# Designing a minibinder for a DUF1659 protein

The target is the DUF1659 domain-containing protein from Bacillus coahuilensis.

Target sequence: MAQVNLKESKLRLEYGGEINEKGVQKIIAKTYGNIRLNASADDLHVVAQAIASLSSRPLLNVEKSDNFDIL

Starting binder sequence: DEDEEDEFLEILKKILKKIKKKEKKKKKKKKKKKKKGKKDLKSMIRSIKKASKLTKQYFGPEEQKKAAEEILELMEE

Folding the sequences together gives this model.
């Protein structure tokens, strides 16, 4: 019988970067892998906000990516 | 607690040292205008301590180092 096991969680912060010649803002992504699996979404969001508060770039998005094993 | 926060505390110390060095090199600048920078510095220190605490709680050692390096780099801009 198959089981779904959380293998890895990643936190991705997307910052606004330079604007190119066509007026499109570059997205600068910083991804932090191997985050602790017991972190709630609220806690991770607070971490992302705290990190982003130190940057001069605007924080555009926060994503959490979970990878699972199917055994 | 204190071992993993050391990287963020080191970033804080580096920022304070850079601010002190800029003031020292620019002694001819008016020191009274430093009230503005002092307010921003306290806000930055508070943010660094908060980020350090939270990254220590949820990130592994390698990701803490990565985050600290990126924060230091962003603040130097």

All structures and binding outcomes here come from computational prediction, and none has been measured in the laboratory.

## Helix 3 and the target strand

Step 1. What does Met44Ile/Ala67Val, in binder helices 2 and 3, do to the starting design?

Prediction: The pair is predicted to be harmless but no help, so the starting design remains the parent sequence. Neither version settles into a reliable position on the target, leaving no contacts to compare.

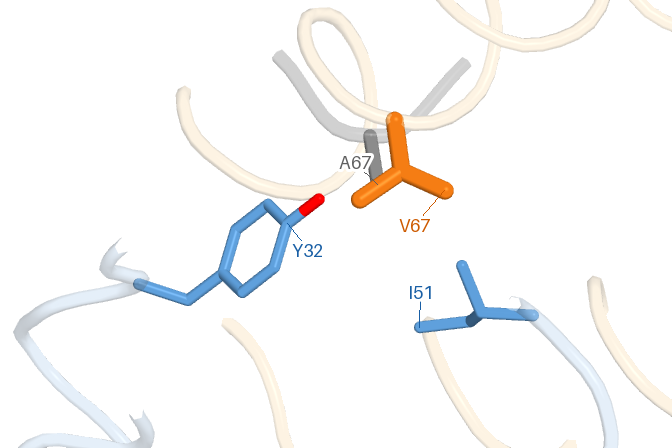
Ala67Val near target Tyr32 and Ile51, with the old side chain in gray, the new one in orange and target residues in blue. Dashes in these pictures mark polar contacts in a single prediction; the description keeps to bonds found in a majority of the models.

Step 2. How does the binder respond to Asp1Ser/Glu63Asp, at its N-terminus and in helix 3?

Prediction: The modelled interface improves, and both mutations enter the parent sequence. The binder now has a defined placement, with Asp63 against target Tyr32 and Asn34 and hydrogen bonded to the backbone of Gly33 and Asn34. Binder Ser1 makes no lasting contact, so the shorter acid at 63 is the likelier contributor, though neither mutation is tested alone.

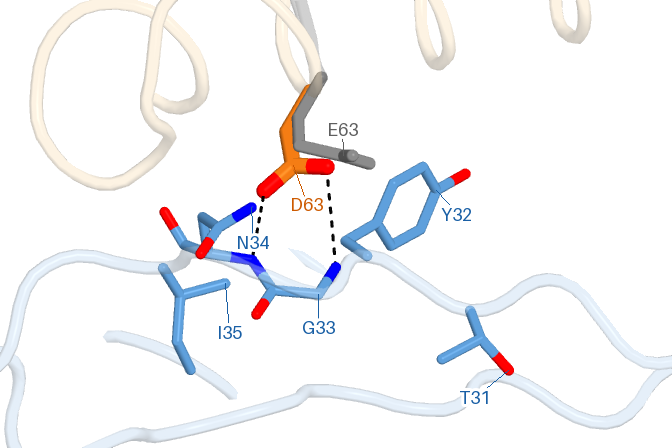
Glu63Asp beside target Tyr32, Gly33 and Asn34.

Step 3. What follows from Phe59Trp/Lys66Trp/Glu70Ser, in helix 3 and the loop before it?

Prediction: Predicted affinity is far lower, and the mutations are dropped. In the parent sequence, Phe59 nestles among target Leu11, Tyr32, Ile35, Val47 and Ile51. Binder Lys66 hydrogen bonds to the backbone of target Thr31, and Glu70 to target Tyr32. The variant cannot be placed reliably. Tryptophan may be too large for the hydrophobic pocket, but the lost polar groups could matter too.

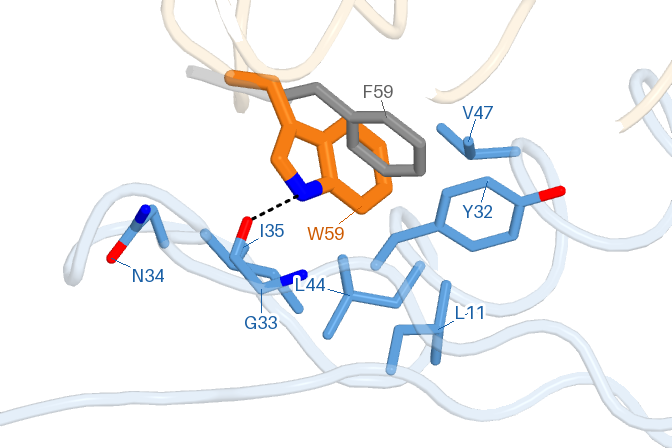
Phe59Trp among target Leu11, Tyr32, Ile35 and Val47.

Step 4. What happens with aliphatic side chains at two of those positions, in Phe59Leu/Lys66Met?

Prediction: The modelled interaction gets weaker, and the parent sequence stands. Again no clear binding mode emerges. Leucine probably fills the pocket less completely than a phenyl ring, and methionine cannot donate lysine's hydrogen bond. Either could be responsible.

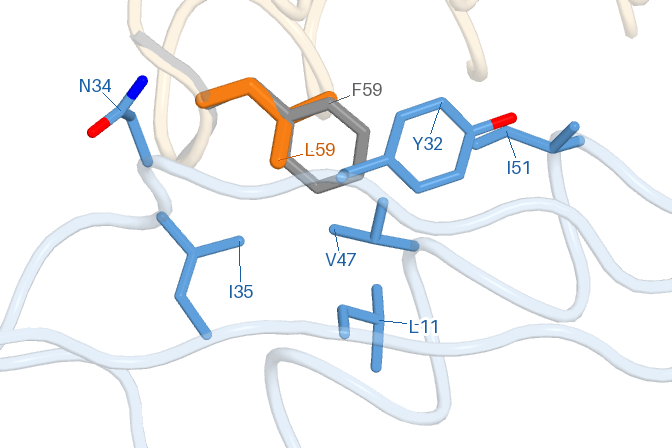
Phe59Leu with target Leu11, Tyr32, Ile35, Val47 and Ile51.

Step 5. How does Asp63Gln/Glu70Asp, both in helix 3, affect binding?

Prediction: The pair is expected to enhance affinity and is kept. Binder Asp70 retains the hydrogen bond to target Tyr32 and adds a salt bridge to target Lys30, which binder Glu73 now also pairs with. Gln63 still bonds to the target backbone at Gly33, though no longer at Asn34. Elsewhere, binder Tyr58 gains packing with target Arg36 and binder Ile71 with target Ile51, while binder Gln57 and Gly60 lose backbone bonds. Better charge pairing plausibly helps outweigh the losses.

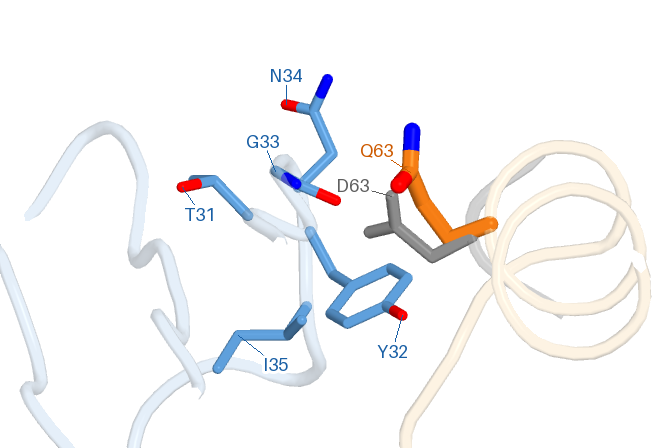
Asp63Gln alongside target Tyr32, Gly33 and Asn34.

## The contact faces of helices 2 and 3

Step 6. What is the effect of the polar pair Leu54Gln/Tyr58Glu in helix 2?

Prediction: Predicted affinity is about the same, and the parent sequence is unchanged. Binder Gln54 covers target Val46 and Val47 as leucine does, and also reaches Ala50. Glu58 keeps the backbone bond to target Arg36 and forms a salt bridge with it, but trades tyrosine's hydrogen bond to target Asp43 for a close approach of like charges. Gains and losses may cancel.

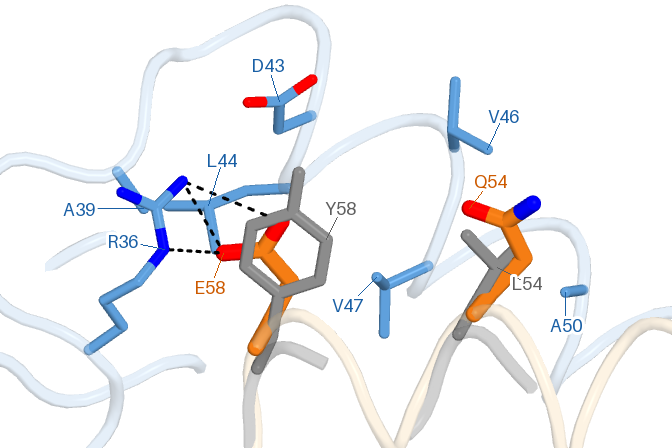
Leu54Gln/Tyr58Glu facing target Arg36, Asp43, Val46 and Val47.

Step 7. Where does Phe59Thr/Lys66Gly/Leu74Arg, in the loop and helix 3, take the design?

Prediction: The modelled interface deteriorates sharply, and the set is discarded. With no dependable placement, the causes can only be inferred. Threonine is small for the Phe59 pocket, glycine tends to destabilize helices, and arginine puts a charge where binder Leu74 rests against target Tyr15 and Ser55.

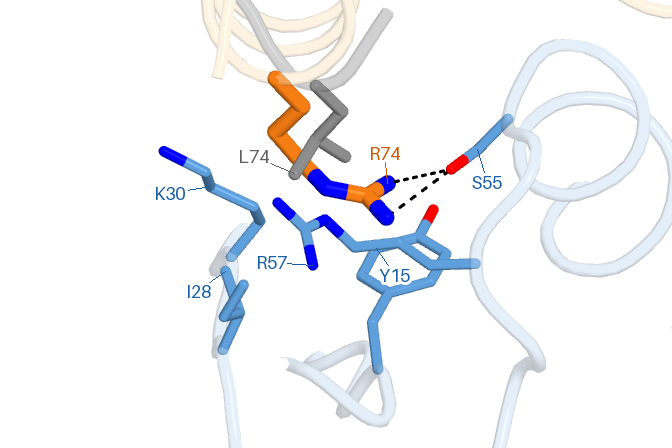
Leu74Arg near target Tyr15, Ile28, Lys30 and Ser55.

Step 8. What comes of Ala67Ser/Leu74Val in helix 3?

Prediction: These mutations are predicted to be very harmful and are not kept. The parent sequence sets Ala67 against target Tyr32 and Leu74 against target Tyr15, whereas the variant finds no settled position. A hydroxyl may suit the first spot poorly, and valine has less reach and lower helix propensity than leucine. Their effects cannot be separated here.

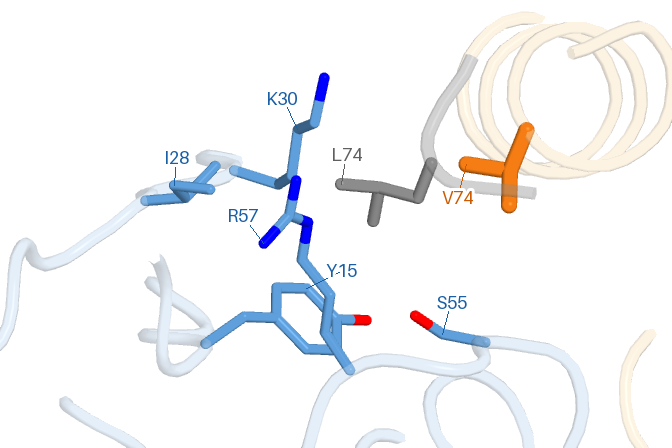
Leu74Val with target Tyr15, Ile28 and Ser55.

Step 9. How does Ser47Glu/Asp70Glu/Ile71Trp, spanning helices 2 and 3, compare with the parent sequence?

Prediction: It is expected to reduce affinity greatly and is rejected. Beforehand, binder Ser47 only grazes target Ser53 and Leu54, Asp70 pairs with target Lys30, and Ile71 fits against target Ile51 and Leu54. Afterwards the binding mode is uncertain. Since Glu70 allows a defined complex in step 2, crowding by tryptophan or the new charge at 47 seems more suspect.

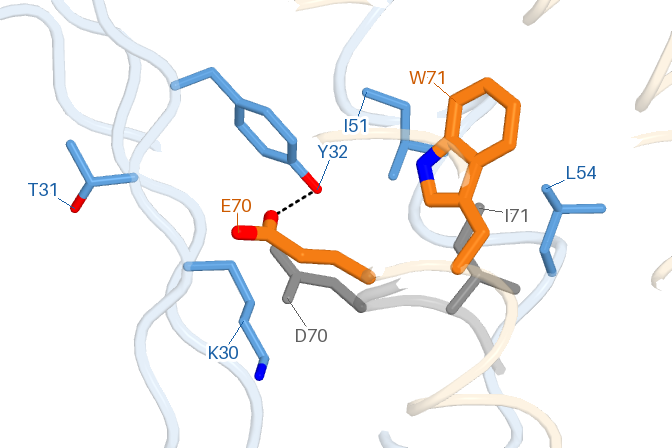
Asp70Glu/Ile71Trp opposite target Lys30, Tyr32, Ile51 and Leu54.

Step 10. What if helix 2 swaps a charged and a hydrophobic residue, as in Lys50Leu/Leu54Lys?

Prediction: Predicted affinity is lower, so the swap is left behind. Binder position 50 still touches target Ala50, position 54 still touches target Val46 and Val47, and binder Gln57 and Met75 even gain contacts. The contacts therefore do not explain the decline, although a charge beside the valines may cost more than the neutral glutamine of step 6.

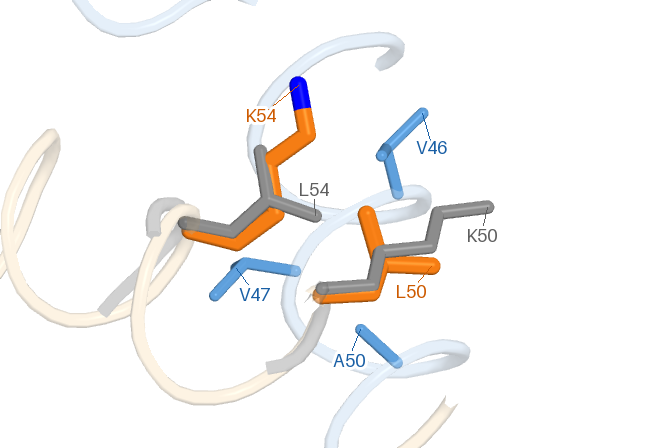
Lys50Leu/Leu54Lys across from target Val46, Val47 and Ala50.

Step 11. What does Ser47Asn/Glu77Asn, in helix 2 and at the C-terminus, bring?

Prediction: The modelled interaction gets stronger, and this becomes the parent sequence. Binder Asn47 sits more fully against target Ser53 than serine does, and binder Ala51 now meets target Leu54. At position 77, a backbone hydrogen bond to target Arg57 replaces the salt bridge. Closer seating of helix 2 may account for the gain.

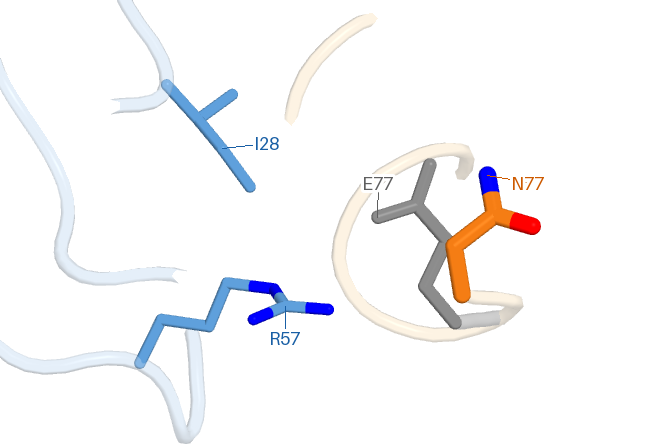
Glu77Asn near target Ile28 and Arg57.

Step 12. How does the design fare with Thr55Val/Lys66Met/Asp70Glu, in helices 2 and 3?

Prediction: The modelled interaction gets much weaker, and none of the mutations is retained. No trustworthy arrangement remains. The set alters binder Thr55, which contacts target Ile51, along with Lys66 and Asp70, which bond to the target strand from Lys30 to Tyr32. Disturbing these neighboring polar links together may be costly, but a role for valine cannot be excluded.

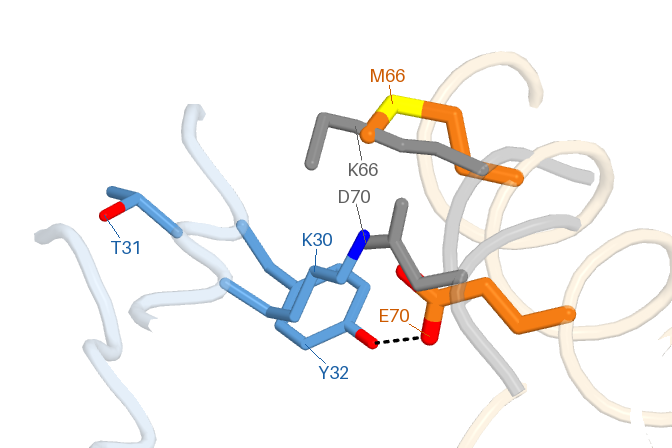
Lys66Met/Asp70Glu along target Lys30, Thr31 and Tyr32.

## The hydrophobic patch and the scaffold behind it

Step 13. What results from Ile11Leu/Lys31Leu, in binder helices 1 and 2?

Prediction: The pair is predicted to be helpful and is carried forward. Neither position has a persistent target contact before or after, while binder Ala51 loses touch with target Leu54 and Asn77 loses its bond to target Arg57. The contacts offer no explanation, though an effect on the binder's own fold is possible.

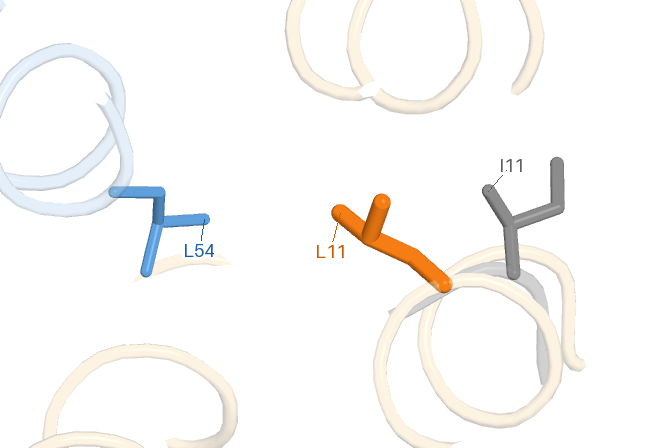
Ile11Leu shown with target Leu54.

Step 14. What does Glu23Ala/Asp40Trp/Ala51Val, also in helices 1 and 2, do?

Prediction: Predicted affinity is higher, and all three join the parent sequence. Binder Ala51 touches only target Ala50, whereas valine also reaches target Ile51 and Leu54. Nearby, binder Asn47 gains a hydrogen bond to target Ser53 and packing with Leu54, and binder Lys50 meets target Ala50. Binder positions 23 and 40 make no stable contact, so fuller coverage of the hydrophobic helix is the likeliest cause, though it is not isolated.

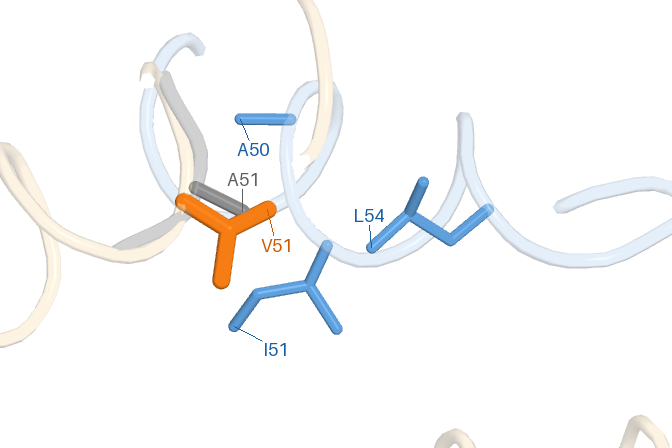
Ala51Val facing target Ala50, Ile51 and Leu54.

Step 15. How does Lys20Val/Ile48Leu, in the same two helices, affect the complex?

Prediction: The modelled interface deteriorates, and the parent sequence stays. Binder position 48 lies against target Leu54 with either side chain, and position 20 has no regular target partner. The contacts leave this result unexplained.

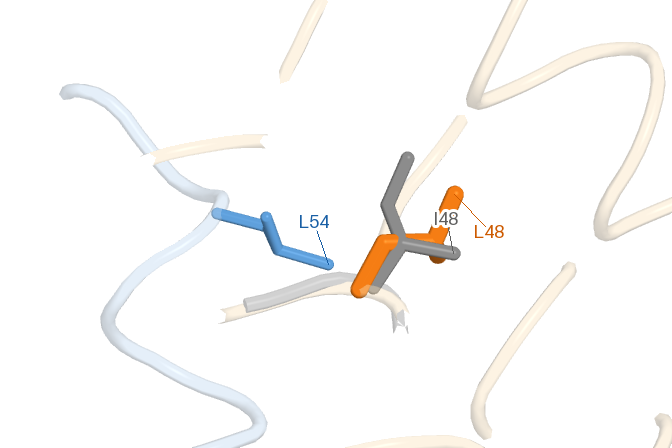
Ile48Leu next to target Leu54.

Step 16. What is the outcome of Phe59Arg/Met75Asn, in helix 3 and its preceding loop?

Prediction: The pair is predicted to be severely harmful and is set aside. The binder loses its defined placement. Its Met75 only brushes target Leu54, so burying a charge in the Phe59 pocket is the more probable cause. Every variant that replaces Phe59 has lower predicted affinity, although each carries other mutations too.

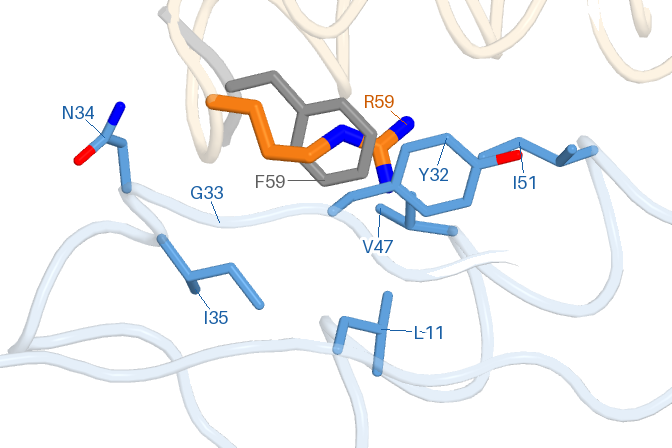
Phe59Arg amid target Leu11, Tyr32, Ile35, Val47 and Ile51.

Step 17. What changes with Lys30Gly/Lys65Val, in the binder's loop after helix 1 and in helix 3?

Prediction: These mutations are expected to enhance affinity and are adopted. Neither site engages the target steadily, and binder Val51 loses contact with target Ile51, so the interface gives no evident reason. Glycine might ease the turn, or removing lysines might reduce repulsion within this lysine-rich binder.

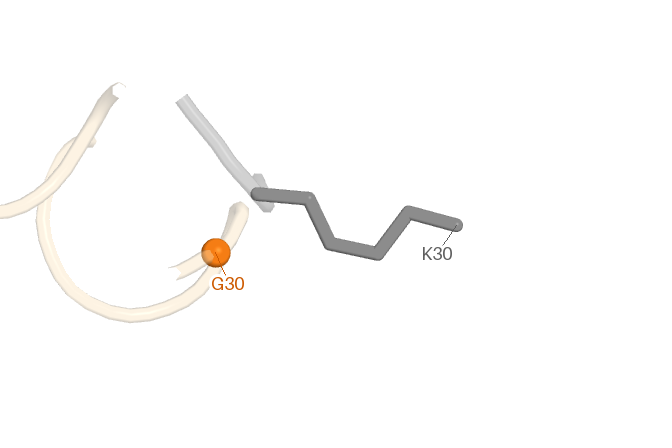
Binder Lys30Gly, with the old binder overlaid on the new pose and no target residue near enough to draw.

## The polar rim

Step 18. What does Tyr58Trp/Gln63Asp/Asp70Ala, across helices 2 and 3, mean for binding?

Prediction: The modelled interaction is about as strong as before, and the parent sequence is retained. Binder Trp58 keeps the backbone bond to target Arg36 but loses the hydrogen bond to Asp43. Ala70 gives up the polar links to target Lys30 and Tyr32. Meanwhile, binder Asp63 and Gly60 bond to the backbone of target Asn34, and binder Leu74 to that of target Ser56. These additions may compensate, and the Asp70 salt bridge appears dispensable in this setting.

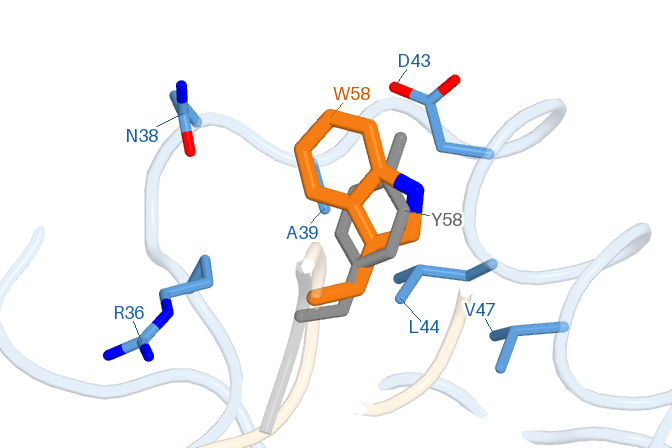
Tyr58Trp beside target Arg36, Asn38, Ala39 and Asp43.

Step 19. How does Lys66Asn/Asn77Val, in helix 3 and at the C-terminus, turn out?

Prediction: The pair is predicted to be harmless, without a gain, and is not adopted. Binder Asn66 stays against target Tyr32 but lacks the bond to Thr31. Val77 only skims target Ser56, dropping the bond to Arg57 that the parent sequence has regained. Binder Gln63 loses its bond to target Gly33, while Leu74 gains a backbone bond to target Ser56. The Lys66 hydrogen bond alone thus seems unlikely to explain the earlier declines.

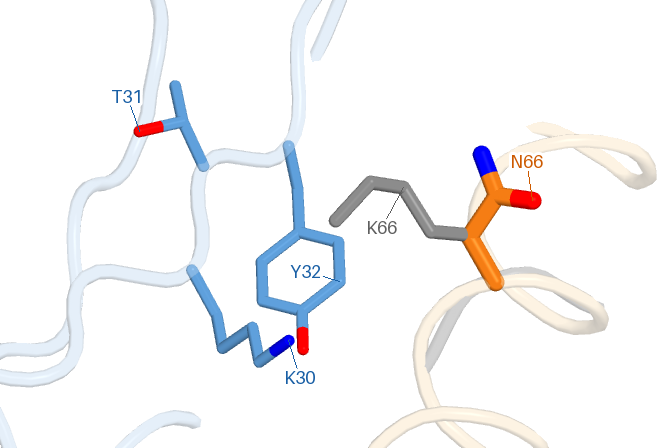
Lys66Asn near target Lys30, Thr31 and Tyr32.

## The interface as a whole

The best design is the parent sequence from step 17, with a confidently modelled interface and far higher predicted affinity than the start. It carries Asp1Ser/Ile11Leu/Glu23Ala/Lys30Gly/Lys31Leu/Asp40Trp/Ser47Asn/Ala51Val/Glu63Gln/Lys65Val/Glu70Asp/Glu77Asn.

Final binder sequence: SEDEEDEFLELLKKILKKIKKKAKKKKKKGLKKKKKGKKWLKSMIRNIKKVSKLTKQYFGPEQQVKAAEDILELMEN

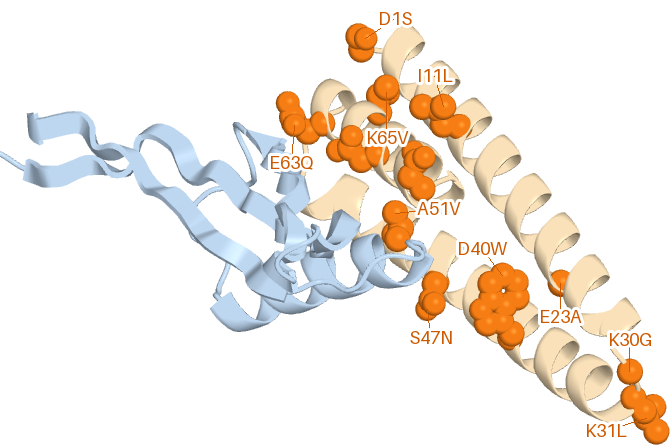
The final complex, with the target in pale blue, the binder in pale orange and side chains that differ from the start as orange spheres.

The predictions favor a closely fitted hydrophobic center. Binder Phe59 fills the pocket formed by target Leu11, Tyr32, Ile35, Val47 and Ile51. Binder Ile48, Val51, Leu54, Thr55 and Ile71 cover the target helix from Val46 to Leu54, while the small Ala67 meets target Tyr32 and Leu74 meets target Tyr15, Ile28 and Lys30.

Around that center, they favor polar partners on the binder: Asn47 for target Ser53, Tyr58 for target Arg36 and Asp43, Gln63 and Lys66 for the strand backbone, and Asp70 and Glu73 for target Lys30. Several of these appear exchangeable when other bonds form in their place.

Because mutations come in groups, the cautions are inferences. The predictions argue against replacing Phe59, adding bulk at binder position 71, shortening or charging Leu74, placing lysine against the target's valines, or stripping polar links to the strand without supplying others.